Nanobody edits against an HTH hxlR-type domain-containing protein

The target was an HTH hxlR-type domain-containing protein from the Terrabacteria group, possibly a single domain of it.

Target sequence: MSDPICPGSIERLLEILEGKWTLLLLRHLFNGVKRFGELRRALHPISPKTLTDRLRLLEEREIVTRTVYSEVPLHVEYQLTERGRRLEPIFIAMGVWVQSDASDPKNEPVSKSLSS

Starting nanobody, numbered sequentially along the chain: QVQLQESGGGLVQAGGSLRLSCAASGRTIGSYSSGWFRQAPGKEREFVAAVNRSNGSTYNADSVKGRFTISRDNAKNTVSLQMNSLKPEDTAVYYCAASEDIFSLVTGEAYWGQGTQVTVSS

Predicted complex (target, then binder):
């Protein structure tokens, strides 16, 4: 039953995407360049330590790049690399699944504006 | 909050083309990821296409890939859907949608227009 894990196995992706905070963090980065404070507010109540650790991991995995601008005060931005952007179609597919699931009357959340 | 109004729907023969337009007011369309959904009678609402506000990348559902092209015009405050090679299966009410992020848009957590009917005859 147990074959060796093949190159390109799902485990390689899981090393990058482990945990809900990582998925939620990436969700926001698909919308553009972000500063630490923006991400922390968007992911409330994430702790600063947890956010820092997640950003460091994504940077180490070459999913996110951190850019420091020599300004007073220092300006630091985070954005997806090309490798990181390749995850976006996967998130779009997950979103389509969620949209279909939410359209089931048993599961549908309250919509912002589809009322007429 | 943003208000959205679709236009450009109508009756077209199979193989034909149609261009839908969505005019935004109250807010700038460029502040949102925006896109199109459709709903045929008796069927669930279906994602069609989206444009990501941050980088202009577009995404199409598999059923319309290669046939439909979404575009955004920030100067006219519109998002449009060019529909080519139309099939009877494309018959639906088409809704414009806008959301603060691309994931929310695709999941349907969005501001919605009132819809425009597209009917493709065989």
């Amino acid at each position: 039953m147990s074959d060796p894990i093949c190159p390109g196995s799902i485990e390689r992706l899981l090393e990058i995407l482990e945990g809900k905070w990582t998925l939620l963090l990436l969700r926001h980065l698909f919308n553009g360049v972000k500063r630490f404070g923006e991400l922390r507010r968007a992911l409330h109540p994430i702790s600063p330590k947890t956010l820092t650790d997640r950003l460091r991991l994504l940077e180490e995995r070459e999913i996110v790049t951190r850019t420091v601008y020599s300004e007073v005060p220092l300006h630091v931005e985070y954005q997806l690399t090309e490798r990181g952007r390749r995850l976006e179609p996967i998130f779009i597919a997950m979103g389509v699944w969620v949209q279909s699931d939410a359209s089931d009357p048993k599961n549908e959340p309250v919509s912002k504006s589809l009322s007429s | 909050q943003v208000q959205l109004q679709e236009s450009g729907g109508g009756l077209v023969q199979a193989g034909g083309s149609l261009r839908l337009s969505c005019a935004a007011s109250g807010r700038t369309i460029g502040s949102y990821s925006s896109g199109w959904f459709r709903q045929a009678p008796g069927k669930e609402r279906e994602f069609v296409a989206a444009v990501n506000r941050s980088n202009g990348s577009t995404y199409n559902a598999d059923s319309v890939k290669g046939r439909f092209t979404i575009s955004r015009d920030n100067a006219k405050n519109t998002v449009s859907l060019q529909m080519n090679s139309l099939k009877p299966e494309d018959t639906a009410v088409y809704y414009c949608a806008a959301s603060e992020d691309i994931f929310s848009l695709v999941t349907g957590e969005a501001y919605w227009g009132q819809g425009t009917q597209v009917t493709v005859s065989s």

All structures and outcomes here are computed predictions, and none rests on a binding measurement.

The first trial made S99Y in the binder's CDR3, and predicted binding was much weaker than for the starting design. S99 had no steady contact with the target, and the tyrosine variant could not be docked reliably. Lost contacts do not explain this, though a large ring may have disturbed the loop's shape.

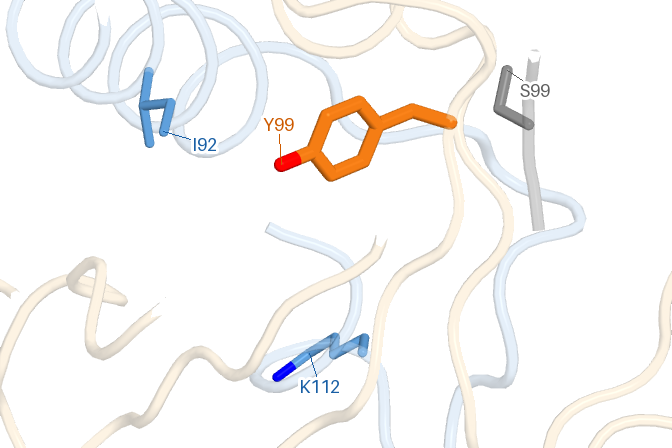
S99Y beside target I92 and K112, with the old side chain gray, the new one orange and target residues blue. Each close-up shows one of several predicted models, with close polar atoms joined by dashes; only those that persist from model to model count as bonds in the text.

With T107Y, also in CDR3, the modelled interface deteriorated sharply. T107 had rested against target G95 and V98, on a helix, whereas the tyrosine left the binder's placement uncertain. A side chain lying so close to a helix probably had little room to grow.

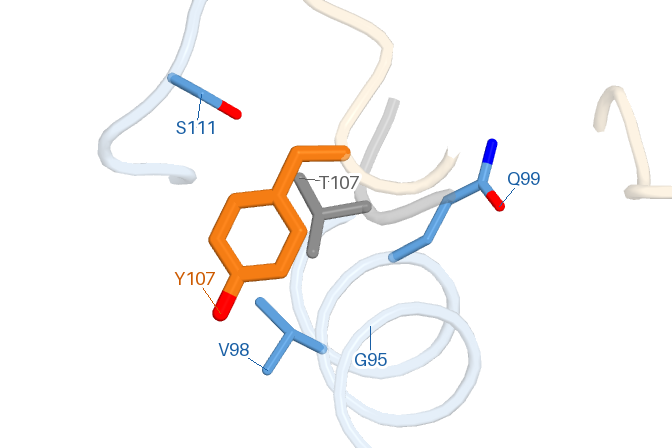
T107Y with target G95, V98, Q99 and S111.

The next trial combined S33A in CDR1 with G108A in CDR3, and the design was predicted to bind more weakly. S33 had only grazed target N31, and G108 target Q99. No dependable complex emerged, and the effects of losing a hydroxyl and losing glycine's flexibility could not be separated. The starting design remained the best design so far.

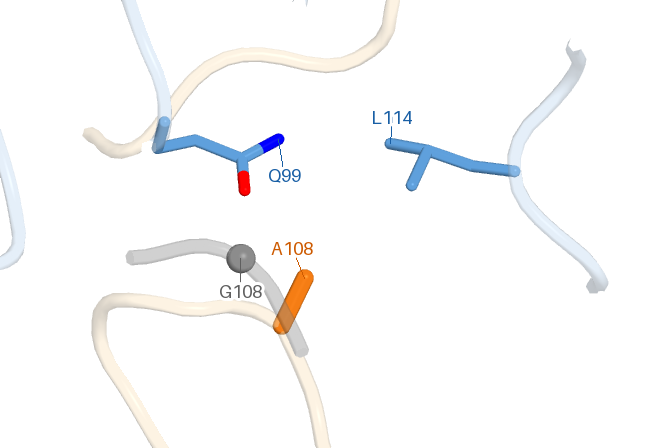
G108A with target Q99 and L114.

F103W, in CDR3, made the modelled interaction stronger. The phenylalanine had lain against target R27, M94 and G95, and the tryptophan kept these while also reaching F91 and V98. Its larger ring probably covered this mostly nonpolar helical patch more fully, with G95, which has no side chain, leaving space for it. Binder Y59 lost its hydrogen bond and packing with target E88, but the edit was carried forward.

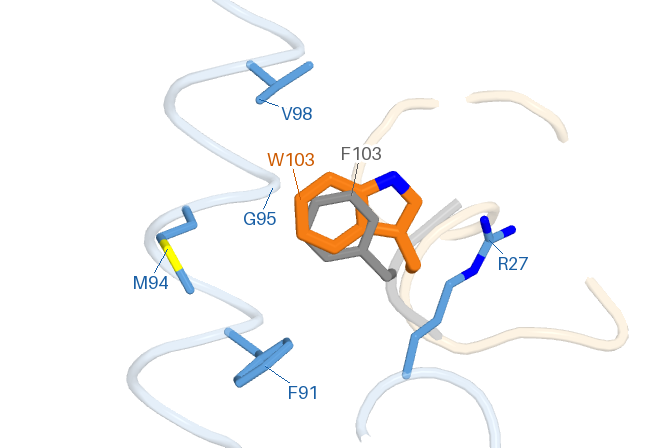
F103W with target R27, F91, M94, G95 and V98.

Pairing S54A in CDR2 with W103K gave much weaker predicted binding than the best design so far. S54 had hydrogen-bonded to the backbone of target F30 and touched N31, while W103 had covered the helical patch. The variant had no trustworthy bound arrangement. A lysine among nonpolar residues and near the positive target R27 was a plausible cause, although this trial did not isolate it.

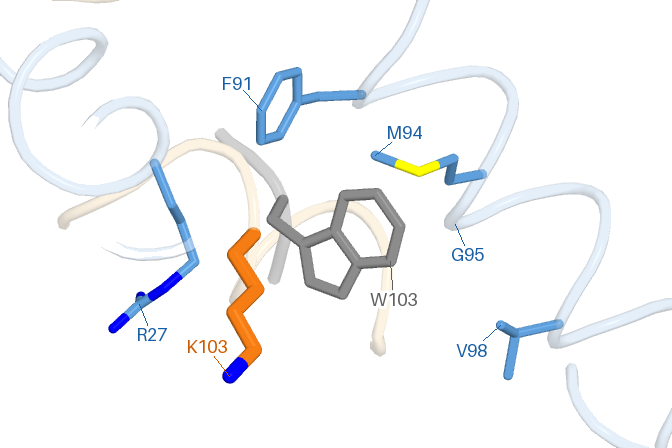
W103K with target R27, F91, M94, G95 and V98.

S54A was then paired with its CDR2 neighbour N55T, and this design was predicted to bind more tightly. A54 still touched target N31 but lost the hydrogen bond to F30, and T55 lay against target R85 as the asparagine had. These contacts did not explain the gain, and neither edit could be credited alone. Both were kept. That alanine was tolerated here also pointed to W103K as the likelier problem in the previous trial.

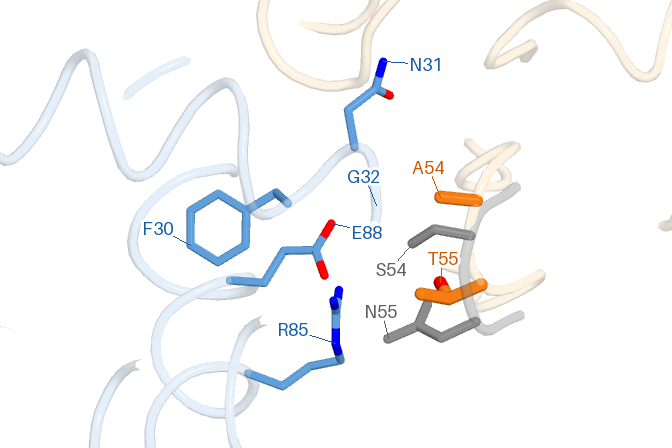
S54A and N55T with target F30, N31, G32, R85 and E88.

Under W103L, the modelled interface deteriorated. Leucine stayed in contact with target R27 and F91 and picked up I92, but gave up M94, G95 and V98. Nonpolar character alone was apparently insufficient, and the patch seemed to suit a broad, flat ring. W103 stayed.

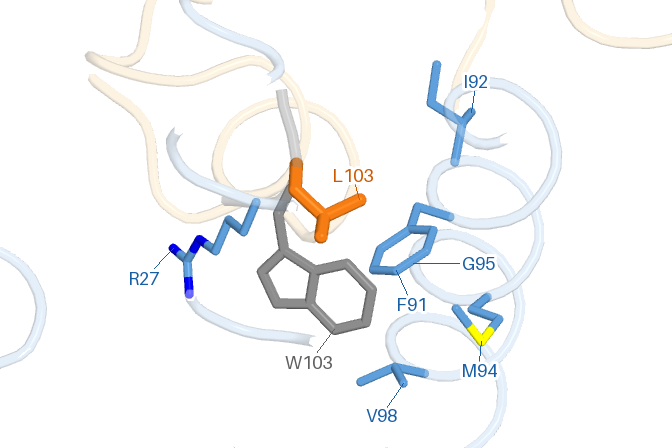
W103L with target R27, F91, I92, M94, G95 and V98.

The CDR3 pair E100I and V106Y left the binder predicted to bind far more weakly. The backbone of E100 had hydrogen-bonded to target N31, and V106 had sat against target G95 and V96. The new complex was too uncertain to read contacts from. Tyrosine may have crowded the helix, or the branched isoleucine may have reshaped the loop.

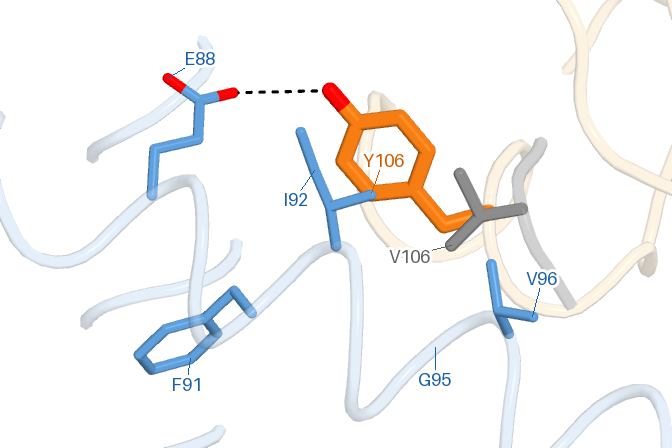
V106Y with target E88, F91, I92, G95 and V96.

When N52R and Y59R were made together in CDR2, the modelled interaction got much weaker. N52 had hydrogen-bonded to both the backbone of target F30 and the acidic E88, while Y59 had leaned on target I92. Although arginine can pair with glutamate, no credible docking resulted. The long, charged side chains may have fitted poorly, or been repelled by target R85.

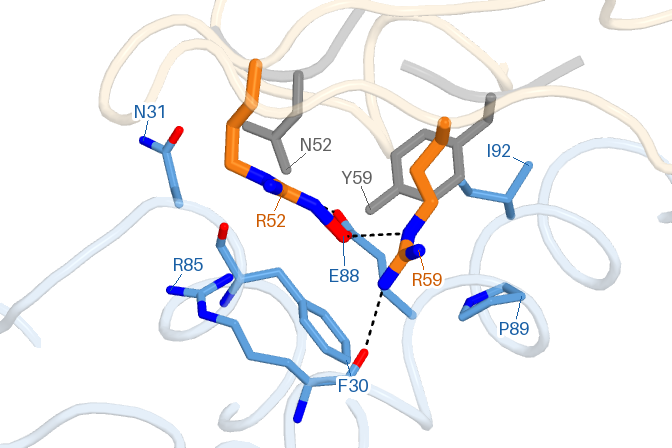
N52R and Y59R with target F30, N31, R85, E88, P89 and I92.

For N52Y alone, predicted binding was far weaker. The asparagine's link between target F30 and E88 gave way to an unresolved binding mode. Together with the arginine trial, this suggested that position 52 needed a short polar group able to reach both partners, with little space for anything larger.

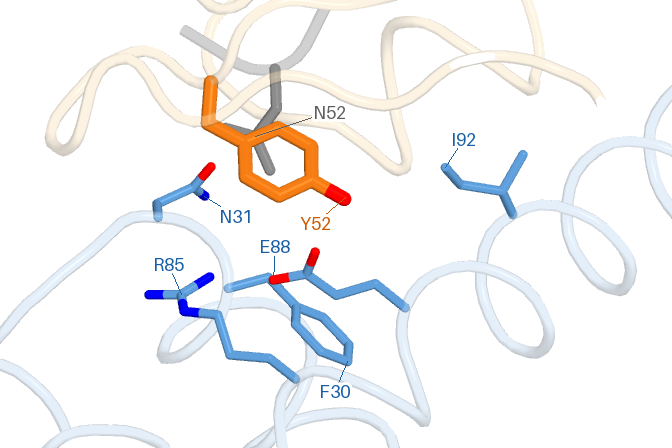
N52Y with target F30, N31, R85, E88 and I92.

Y59F came with I102R in CDR3, and the modelled interface deteriorated greatly. F59 kept the contact with target I92 and added P89. R102 touched I92, as the isoleucine had, and formed a salt bridge with target E88. Elsewhere, binder R45 lost its backbone hydrogen bond to target Q99, and binder T55 left target R85. The new charge pair evidently did not compensate, perhaps because the binder had shifted to accommodate it.

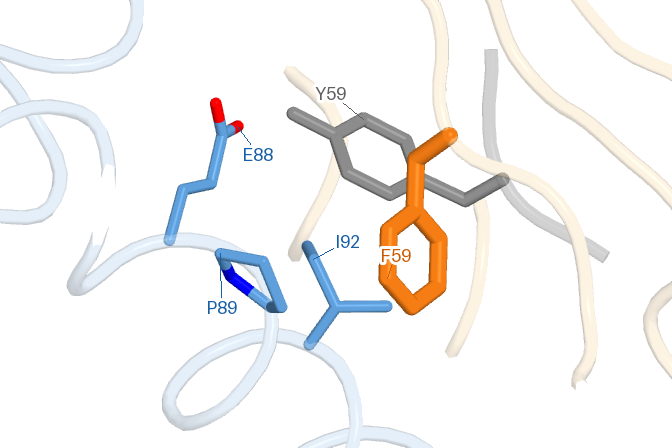
Y59F with target E88, P89 and I92.

S104I in CDR3 left predicted binding about the same. The serine's hydrogen bond to target R27 became a glancing contact. Binder D101 gained a hydrogen bond to target N31, while binder T55 lost touch with target R85. The serine's bond thus looked dispensable or easily offset, but the edit was not kept.

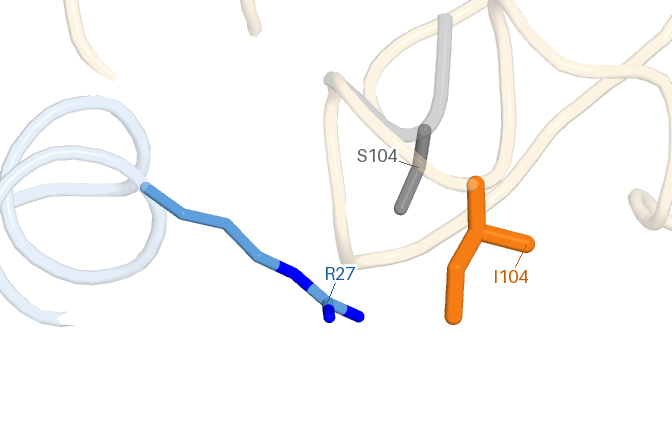
S104I with target R27.

After S33N in CDR1, the design was predicted to bind more tightly. Where serine had only brushed target N31, asparagine hydrogen-bonded to it, probably helped by its longer reach. Binder R53 also gained a hydrogen bond to the backbone of N31, and binder D101 gained one to N31 along with packing against target R27. Binder A54 no longer touched N31. The edit seemed to organize a polar network around that residue, and this became the best design so far.

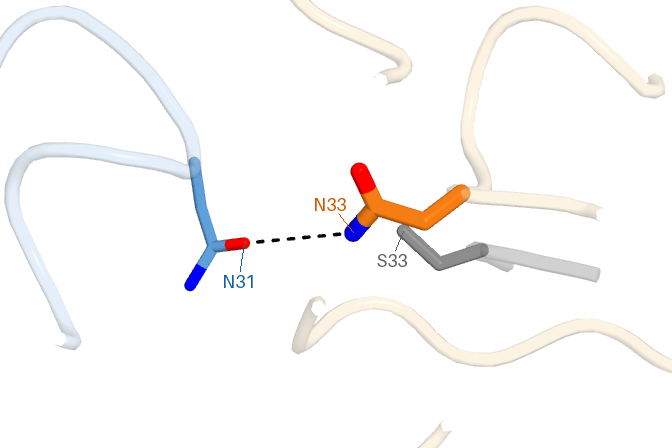
S33N with target N31.

With T55I and Y59F together, the modelled interaction was essentially unchanged. I55 lay against target R85, as threonine had. Y59, which in the best design so far again touched and hydrogen-bonded to target E88, lost both contacts as phenylalanine but held on to target P89 and I92. The ring therefore seemed to matter more than the hydroxyl, and I102R became the likelier cause of the earlier loss with Y59F. Neither edit was adopted.

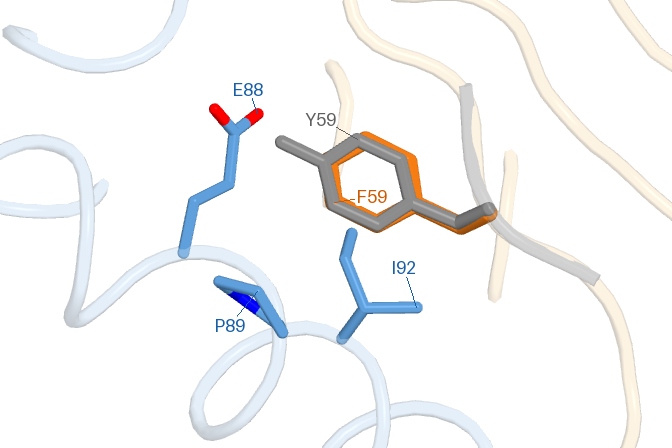
Y59F with target E88, P89 and I92.

T55S made no appreciable difference to predicted binding. Serine touched target R85, as asparagine, threonine and isoleucine had all done, so this contact appeared to ask little of the side chain. T55 was retained.

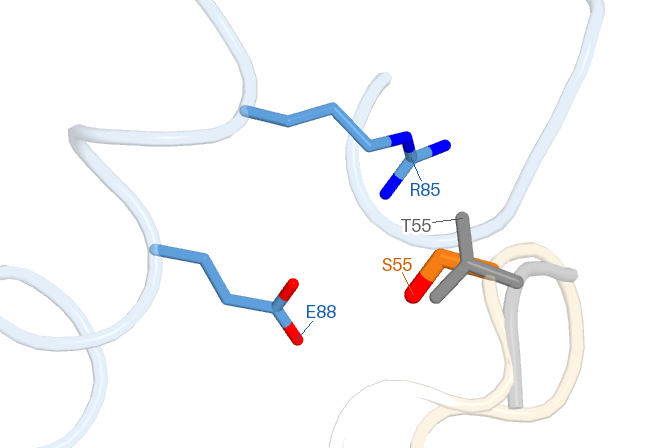
T55S with target R85 and E88.

G108Y made the modelled interaction weaker. The glycine had just reached target L114, whereas the tyrosine settled against target Q99. Binder I102 gained contact with target F91, but binder V106 came away from target I92 and V96. The added bulk probably displaced part of CDR3 from the helix, and the edit was dropped.

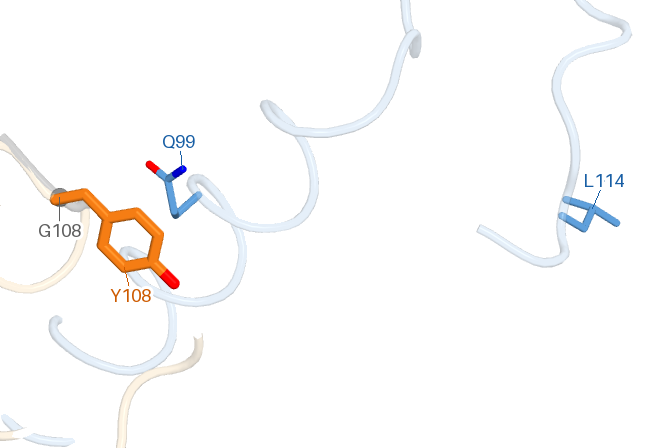
G108Y with target Q99 and L114.

The best design overall carried S33N, S54A, N55T and F103W. It was predicted to bind far more tightly than the starting design, with a confidently modelled interface.

Final sequence: QVQLQESGGGLVQAGGSLRLSCAASGRTIGSYNSGWFRQAPGKEREFVAAVNRATGSTYNADSVKGRFTISRDNAKNTVSLQMNSLKPEDTAVYYCAASEDIWSLVTGEAYWGQGTQVTVSS

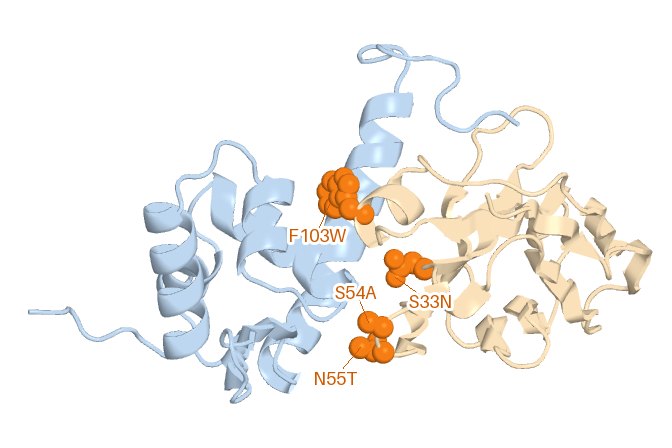
The whole final complex, with the target pale blue, the binder pale orange and side chains that differ from the start as orange spheres.

Against this target, the predictions favor a binder that covers the helix from F91 to V98 with nonpolar side chains and meets the neighbouring polar residues with hydrogen bonds. On the helix, they favor a large aromatic at binder position 103, with tryptophan the best tried. It is supported by compact side chains at binder I102, V106 and T107, and by a ring at position 59 over target P89 and I92. On the polar side, they favor binder N33 against target N31, binder N52 between the target's F30 backbone and E88, and the retained salt bridge from binder D101 to target R27. Binder positions 55 and 104 appear tolerant.

The predictions disfavor tyrosine at binder positions 52, 99, 107 and 108, and leucine at 103. From paired edits only, they also caution against tyrosine at 106, lysine at 103, and arginine at 52, 59 or 102, even where a salt bridge to target E88 is within reach.